# Side-chain substitutions at a nanobody–acylphosphatase interface

## The starting design

The starting design is a 121-residue nanobody (VHH) modelled against an acylphosphatase from Methanocorpusculaceae. All structures and changes in binding described here are computed, not measured.

Target sequence: MEKTMEILFSGKVQKVGFRAYVRNAASSLGLCGEVENLADGRVRAVVTGDEAVIEKFISLTYNCPRAVIRKISAEDYVFTEFSNFIVKRE

Starting nanobody: QVQLVESGGGLVQAGGSLRLSCAASGYISSILAMGWFRQAPGKEREGVAAMFMIDGQTLYADSVKGRFTISRDKGKNTVYLQMDSLKPEDTATYYCAALQEIRKGVWEFQWGQGTQVTVSS

Modelled complex:
């Protein structure tokens, strides 16, 4: 069953290639959604897919070479369909 | 939360080998990934190798592919980093790290104290 999750990453996660890494990791697992930097220094992803696949995606973020993640949180989000996985820019 | 202790660092000549160990103890449940980061003086900490606990998949930084191998002890909570064909640029403090779900929907990185690896030319 597909669901949508809002995922927040804290730590050294901006200006280290993390959003691109997240897009590539999500795409490699067939997940769709979006990722963006927040003004407070966190990274926010909204991801739609199977719950087990989303958990694998979370584990893959461990391996971003230049990021130093401190904390990841995920919460249920309103179900949202995406056609791909994009990096949002502001 | 898990406690991580690294060992196996030291001084080695270029072209040599070392094996690092990371023993996990304390609360060892709900670990999604374990692996290794390194930090050279004046440089930022970088990921080296990771092992994902649910399926055993491994990933490596491009700079160490083909030279470093992450593995785990069967039935024990220890991961290893076999480092072959060492180069002076591999000199760094190596840290074991684990991504652990500390409560539903929340994961935190847990870090060891670090072990020094020095590769002389």

Residues are numbered sequentially along each chain, not by an antibody scheme. The nanobody's CDR1 and CDR2 loops lie against the target's helical surface from Lys56 to Asn63, while CDR3 pairs backbone to backbone with the target strand at Arg70, Ile72 and Ala74. Residues from all three loops and the framework surround target Tyr62. Each round makes substitutions in the working design, the best nanobody so far, and is compared with it.

## The CDR3 strand and CDR1

Round 1 makes Trp107Tyr in CDR3. The tryptophan packs against target Ile58, Ile72 and Ala74 and forms a backbone hydrogen bond with Ile72. The variant is expected to be a stronger binder and becomes the working design. Tyrosine keeps that bond and both isoleucine contacts, although it loses Ala74, and nanobody Val106 and Glu108 ease away from target Lys71. The smaller ring may fit this hydrophobic patch more comfortably.

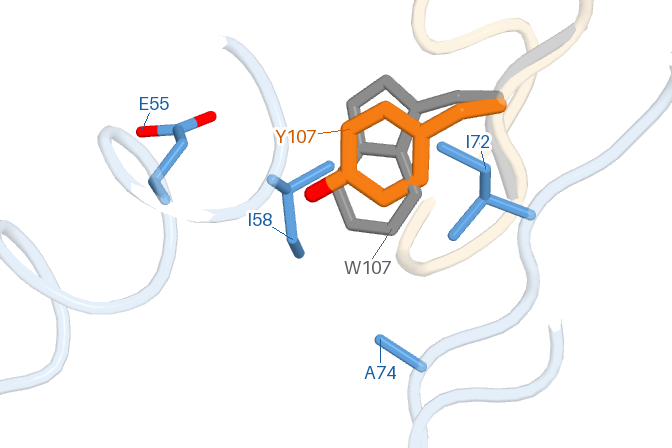
Trp107Tyr beside target Glu55, Ile58, Ile72 and Ala74, with the old side chain in gray, the new one in orange and target residues in blue. These views use one predicted model apiece and draw its polar contacts as dashes; the description keeps to bonds found in a majority of the models.

Round 2 introduces Ala33Val in CDR1, where alanine rests against target Tyr62. This design comes out behind in the prediction and is set aside. Valine adds contact with target Ser59, but nanobody Leu32 moves from Ser59 to target Glu55, and framework Gly47 loses its backbone hydrogen bond to target Pro65. With these neighbours, the extra bulk seems to disturb the fit.

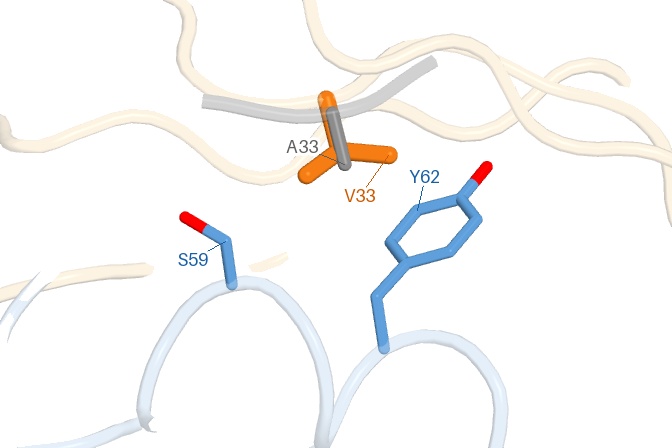
Ala33Val with target Ser59 and Tyr62.

In round 3, Val106Ile lengthens a CDR3 side chain that only grazes target Lys71 and Ile72. Predicted binding is essentially unchanged, so valine stays. Isoleucine lies against target Lys71 and Ser73, polar residues that probably offer little reward for an extra carbon.

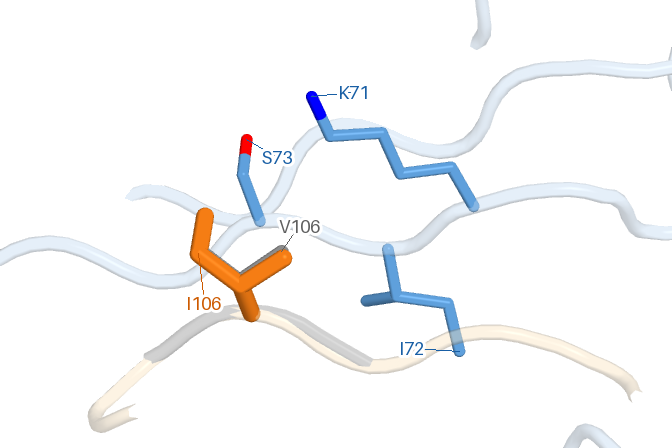
Val106Ile with target Lys71, Ile72 and Ser73.

Round 4 tests Leu32Met at a CDR1 position touching target Ser59. The prediction places it level with the working design, which is retained. Methionine contacts target Glu55 instead, as does nanobody Ile54. Trading one polar neighbour for another appears to make little difference.

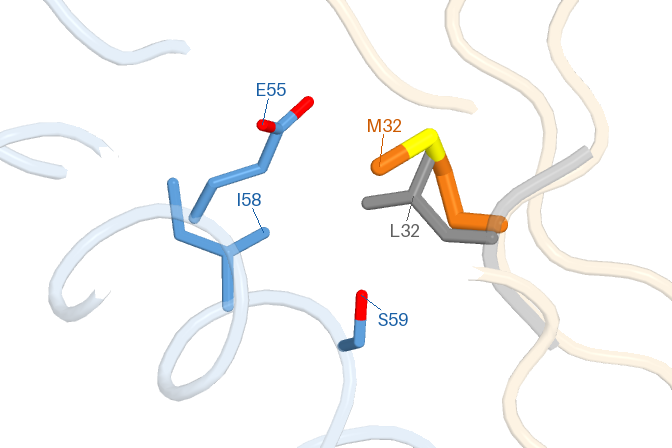
Leu32Met with target Glu55, Ile58 and Ser59.

Round 5 returns to the alanine against target Tyr62 with Ala33Lys. The variant is expected to be a much weaker binder and is dropped. No reliable binding arrangement emerges, so its contacts cannot be described. A long, charged side chain is probably hard to accommodate in this enclosed spot.

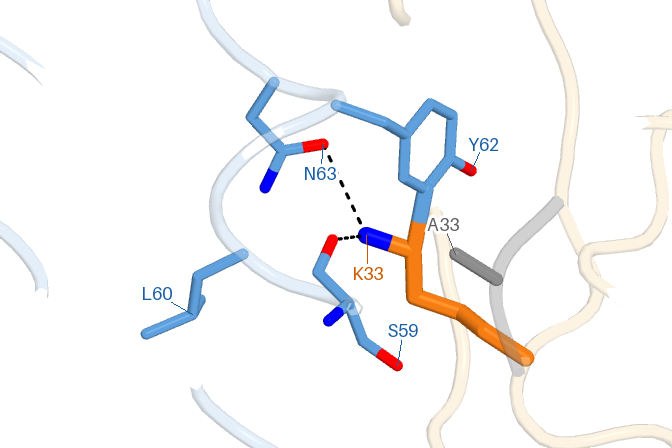
Ala33Lys with target Ser59, Leu60, Tyr62 and Asn63.

## CDR2 and the target helix

Round 6 combines Phe52Tyr and Asp55Trp in CDR2 with Glu108Tyr in CDR3. Beforehand, Phe52 packs against target Ser59 and Leu60, Asp55 forms a salt bridge with target Lys56, and Glu108 brushes target Arg70 and Lys71. The combination comes out about even in the prediction and is not adopted.

Tyr52 keeps its packing and hydrogen-bonds to the Leu60 backbone, Trp55 covers Lys56, Ser59 and Leu60, and Tyr108 meets Lys71. Nanobody Lys104 gains a salt bridge to target Glu51, but Lys56 loses both its salt bridge and its hydrogen bond from nanobody Gln57. Gains and losses may cancel, though the individual effects cannot be separated.

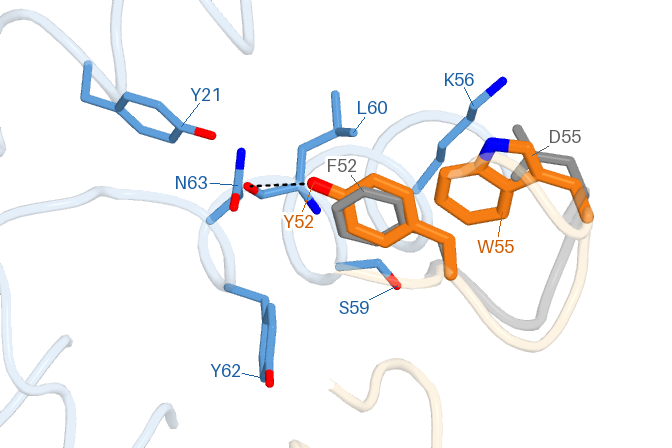
Phe52Tyr and Asp55Trp with target Tyr21, Lys56, Ser59, Leu60, Tyr62 and Asn63.

Round 7 makes Phe52Ala alone, removing the ring that lies over target Ser59 and Leu60. It comes out far behind in the prediction, and phenylalanine remains. Alanine hardly reaches the helix, and new contacts from nanobody Gln57 to target Lys56 and from Val106 to target Lys71 do not compensate. The position apparently needs enough nonpolar bulk to cover Leu60.

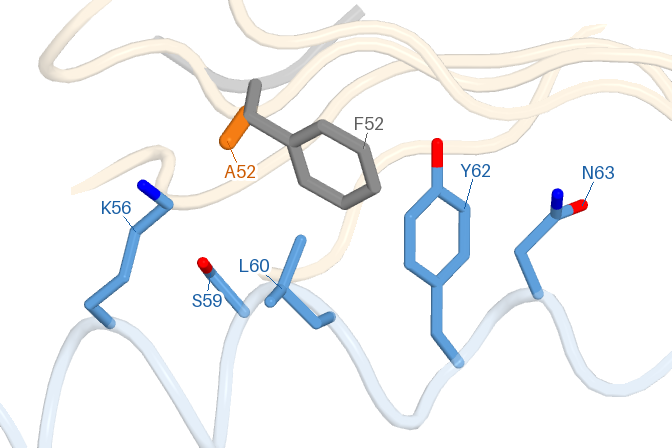
Phe52Ala with target Lys56, Ser59, Leu60, Tyr62 and Asn63.

## Along CDR3

In round 8, Ala98Tyr replaces a residue that only skims target Tyr62. The result is expected to be a weaker binder and is not kept. The ring makes no closer contact with Tyr62, while nanobody Leu32 leaves target Ser59, framework Glu44 loses its salt bridge to target Lys12, and the Gly47 bond to target Pro65 disappears. These scattered losses suggest that the bulk alters how the nanobody sits.

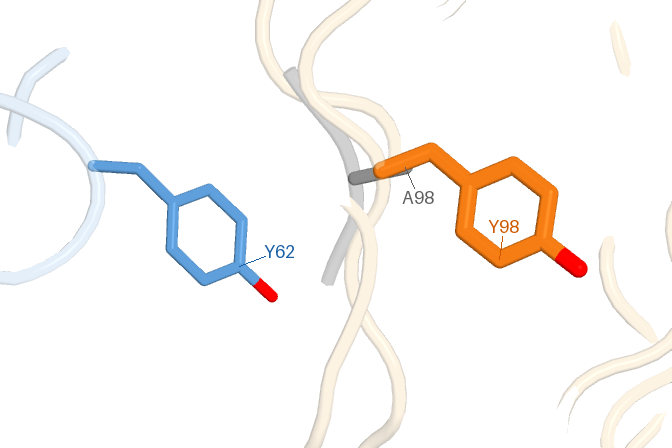
Ala98Tyr with target Tyr62.

Round 9 applies Leu99Glu to a leucine nestled among target Ile58, Tyr62 and Ile72. The design falls far behind in the prediction and is discarded. Glutamate hydrogen-bonds to target Ser59 and still touches Tyr62, but leaves both isoleucines. The whole nanobody shifts, and its Ala33 and Gly35 lose their hold on Tyr62. Burying a carboxylate in this hydrophobic site likely costs more than the new bond returns.

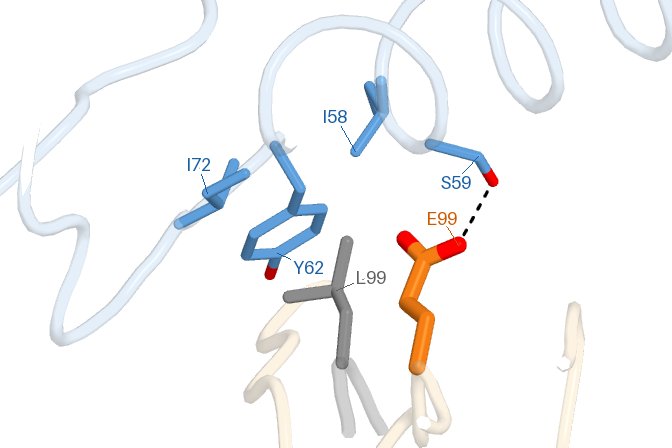
Leu99Glu with target Ile58, Ser59, Tyr62 and Ile72.

Round 10 makes Gly105Lys, where glycine forms a backbone hydrogen bond with target Ala74. Expected binding stays about the same, and the working design stands. Lysine preserves the bond, packs against target Met5 and Ala74, and forms a salt bridge with target Asp76. It also approaches the positive charge of target Lys3, which may offset those gains.

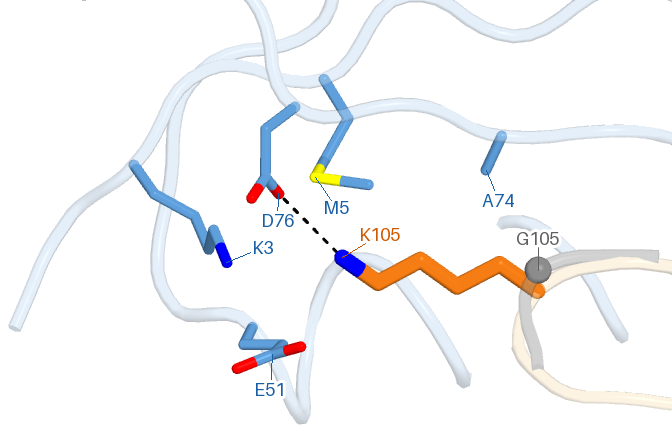
Gly105Lys with target Lys3, Met5, Glu51, Ala74 and Asp76.

## Charged surfaces of the target

Round 11 tests Asp55Val at the CDR2 aspartate paired with target Lys56. A weaker binder is expected, so aspartate is retained. Valine touches the lysine but cannot balance its charge, and the hydrogen bond from nanobody Gln57 also goes. Tryptophan gave up the same interactions in round 6, where its broader packing or the accompanying substitutions may have covered the loss.

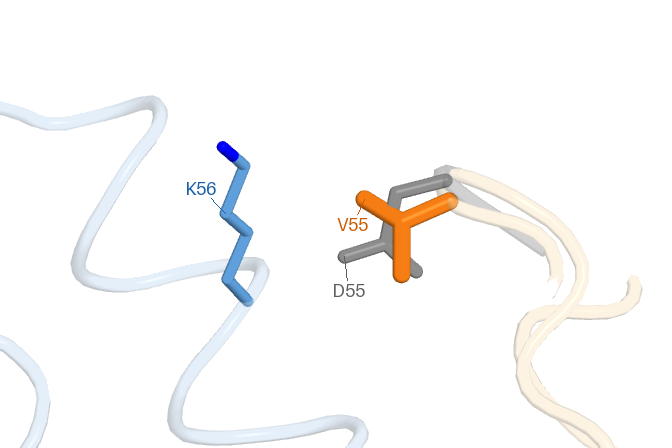
Asp55Val with target Lys56.

In round 12, Glu101Tyr removes a negative charge in CDR3 that lies close to the like charge of target Glu55. The variant comes out far behind in the prediction and is set aside. Tyrosine finds no lasting target contact, nanobody Leu99 slips from target Ile72 toward Ser59, and nanobody Leu32 loses Ser59. The contacts do not fully explain so large a drop, but the substitution may disturb the loop's shape.

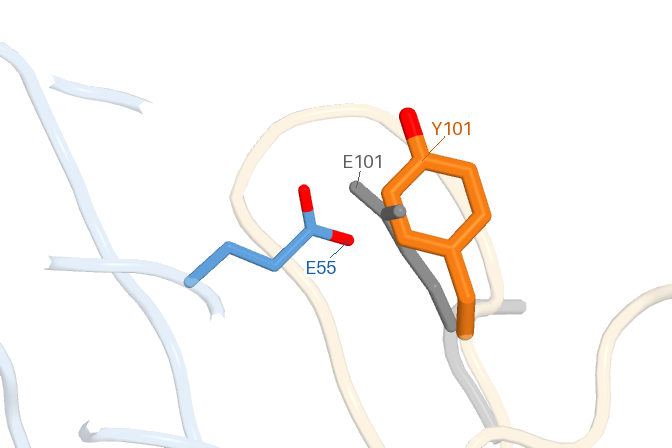
Glu101Tyr with target Glu55.

Round 13 makes Gly105Arg, again at the glycine bonded to the backbone of target Ala74. The prediction shows no clear change, and glycine stays. Arginine keeps the bond, packs against target Met5 and Ala74, and forms salt bridges with target Glu51 and Asp76, while also lying near target Lys3. As with lysine, repulsion and competition from water may leave little net benefit.

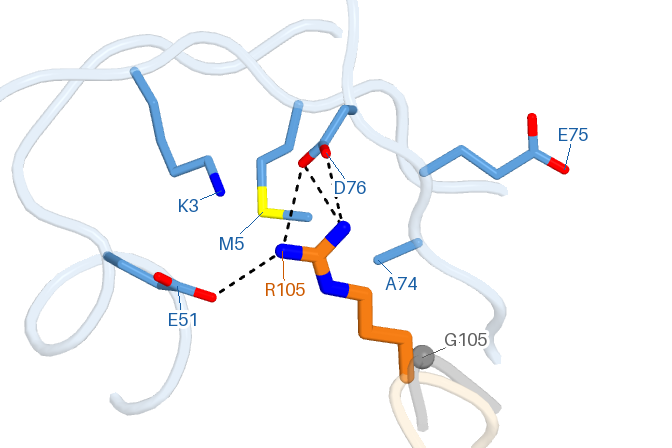
Gly105Arg with target Lys3, Met5, Glu51, Ala74, Glu75 and Asp76.

## Around target Tyr62 and the adjoining strand

Round 14 introduces Phe109Met in CDR3. Phenylalanine packs against target Tyr62 and Ile69, and its backbone hydrogen-bonds to target Arg70. The variant comes out ahead in the prediction and becomes the working design, now carrying Tyr107 and Met109. Methionine keeps these interactions and adds packing against Arg70. Its flexible chain may follow the surface between helix and strand better than a rigid ring does.

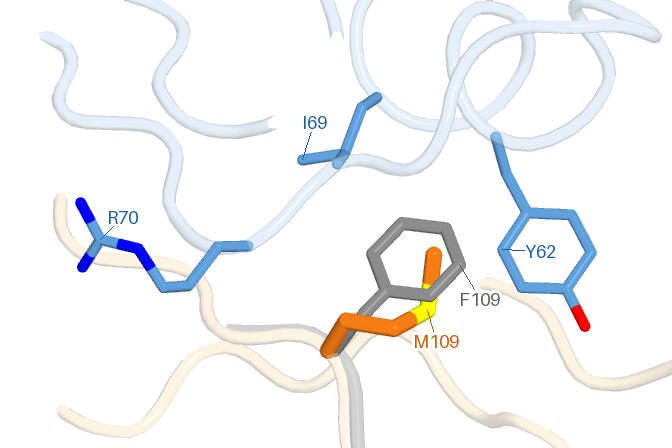
Phe109Met with target Tyr62, Ile69 and Arg70.

Round 15 repeats Val106Ile in this background, where valine still only lightly touches target Lys71 and Ile72. Predicted binding is again unchanged, and the substitution is not carried forward. Isoleucine now packs only against target Ser73, consistent with a position that contributes little through its side chain.

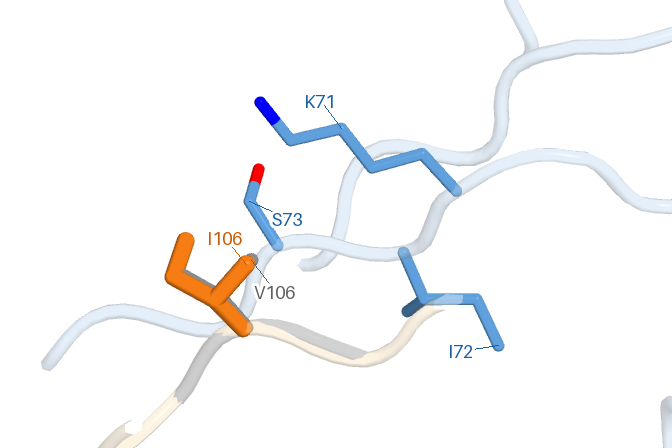
Val106Ile in the Met109 background, with target Lys71, Ile72 and Ser73.

Round 16 combines Ala33Val, Phe52Ile and Ile102Met. Beforehand, Ala33 touches target Tyr62, Phe52 covers target Ser59 and Leu60, and Ile102 in CDR3 has no persistent target contact. The combination is expected to be a stronger binder, and all three substitutions enter the working design.

Val33 contacts Ser59 and Tyr62, Ile52 adds target Lys56 to the existing packing, and Met102 remains away from the target. Nanobody Leu32 moves to target Glu55 as in round 2, but this time the Gly47 bond to target Pro65 survives. The smaller residue at 52 may leave room for valine, which was unfavorable alone. However, Met109 is also new since that round, and no single substitution can be credited.

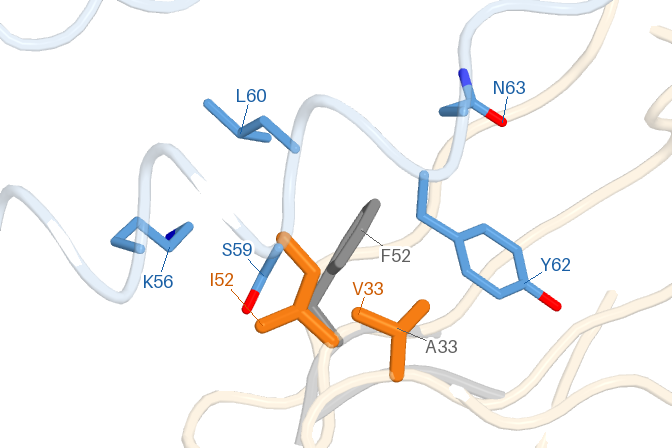
Phe52Ile and Ala33Val with target Lys56, Ser59, Leu60, Tyr62 and Asn63.

## What the target wants from a binder

The best design overall carries Ala33Val, Phe52Ile, Ile102Met, Trp107Tyr and Phe109Met. It is expected to be a much stronger binder than the starting nanobody, and its interface is predicted with confidence.

Final nanobody: QVQLVESGGGLVQAGGSLRLSCAASGYISSILVMGWFRQAPGKEREGVAAMIMIDGQTLYADSVKGRFTISRDKGKNTVYLQMDSLKPEDTATYYCAALQEMRKGVYEMQWGQGTQVTVSS

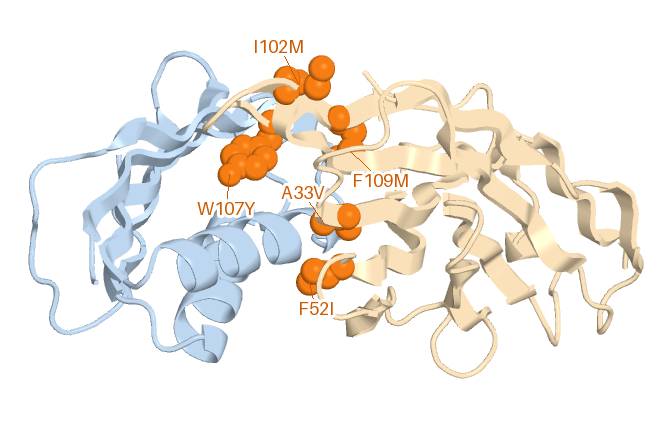
The final complex, with the target in pale blue, the nanobody in pale orange and side chains that differ from the start as orange spheres.

The predictions favor close, uncharged packing around target Tyr62, Ile58 and Ile72, alongside backbone pairing of CDR3 with the target strand. On the nanobody, that means leucine at 99, tyrosine over tryptophan at 107, and methionine over phenylalanine at 109. Position 52 needs a substantial hydrophobic side chain over target Leu60. Position 33 suits a small nonpolar one, with valine favored only in combination with other substitutions. Aspartate at 55, supported by Gln57, suits target Lys56.

The predictions disfavor charge at nanobody positions 33 and 99, alanine at 52, valine at 55, and tyrosine at 98 or 101, even though Glu101 sits near a like charge. The substitutions tried at 32, 105 and 106 change contacts without improving predicted binding. On this target, the computed gains appear to come more from the fit of the hydrophobic centre than from added contacts at its edge.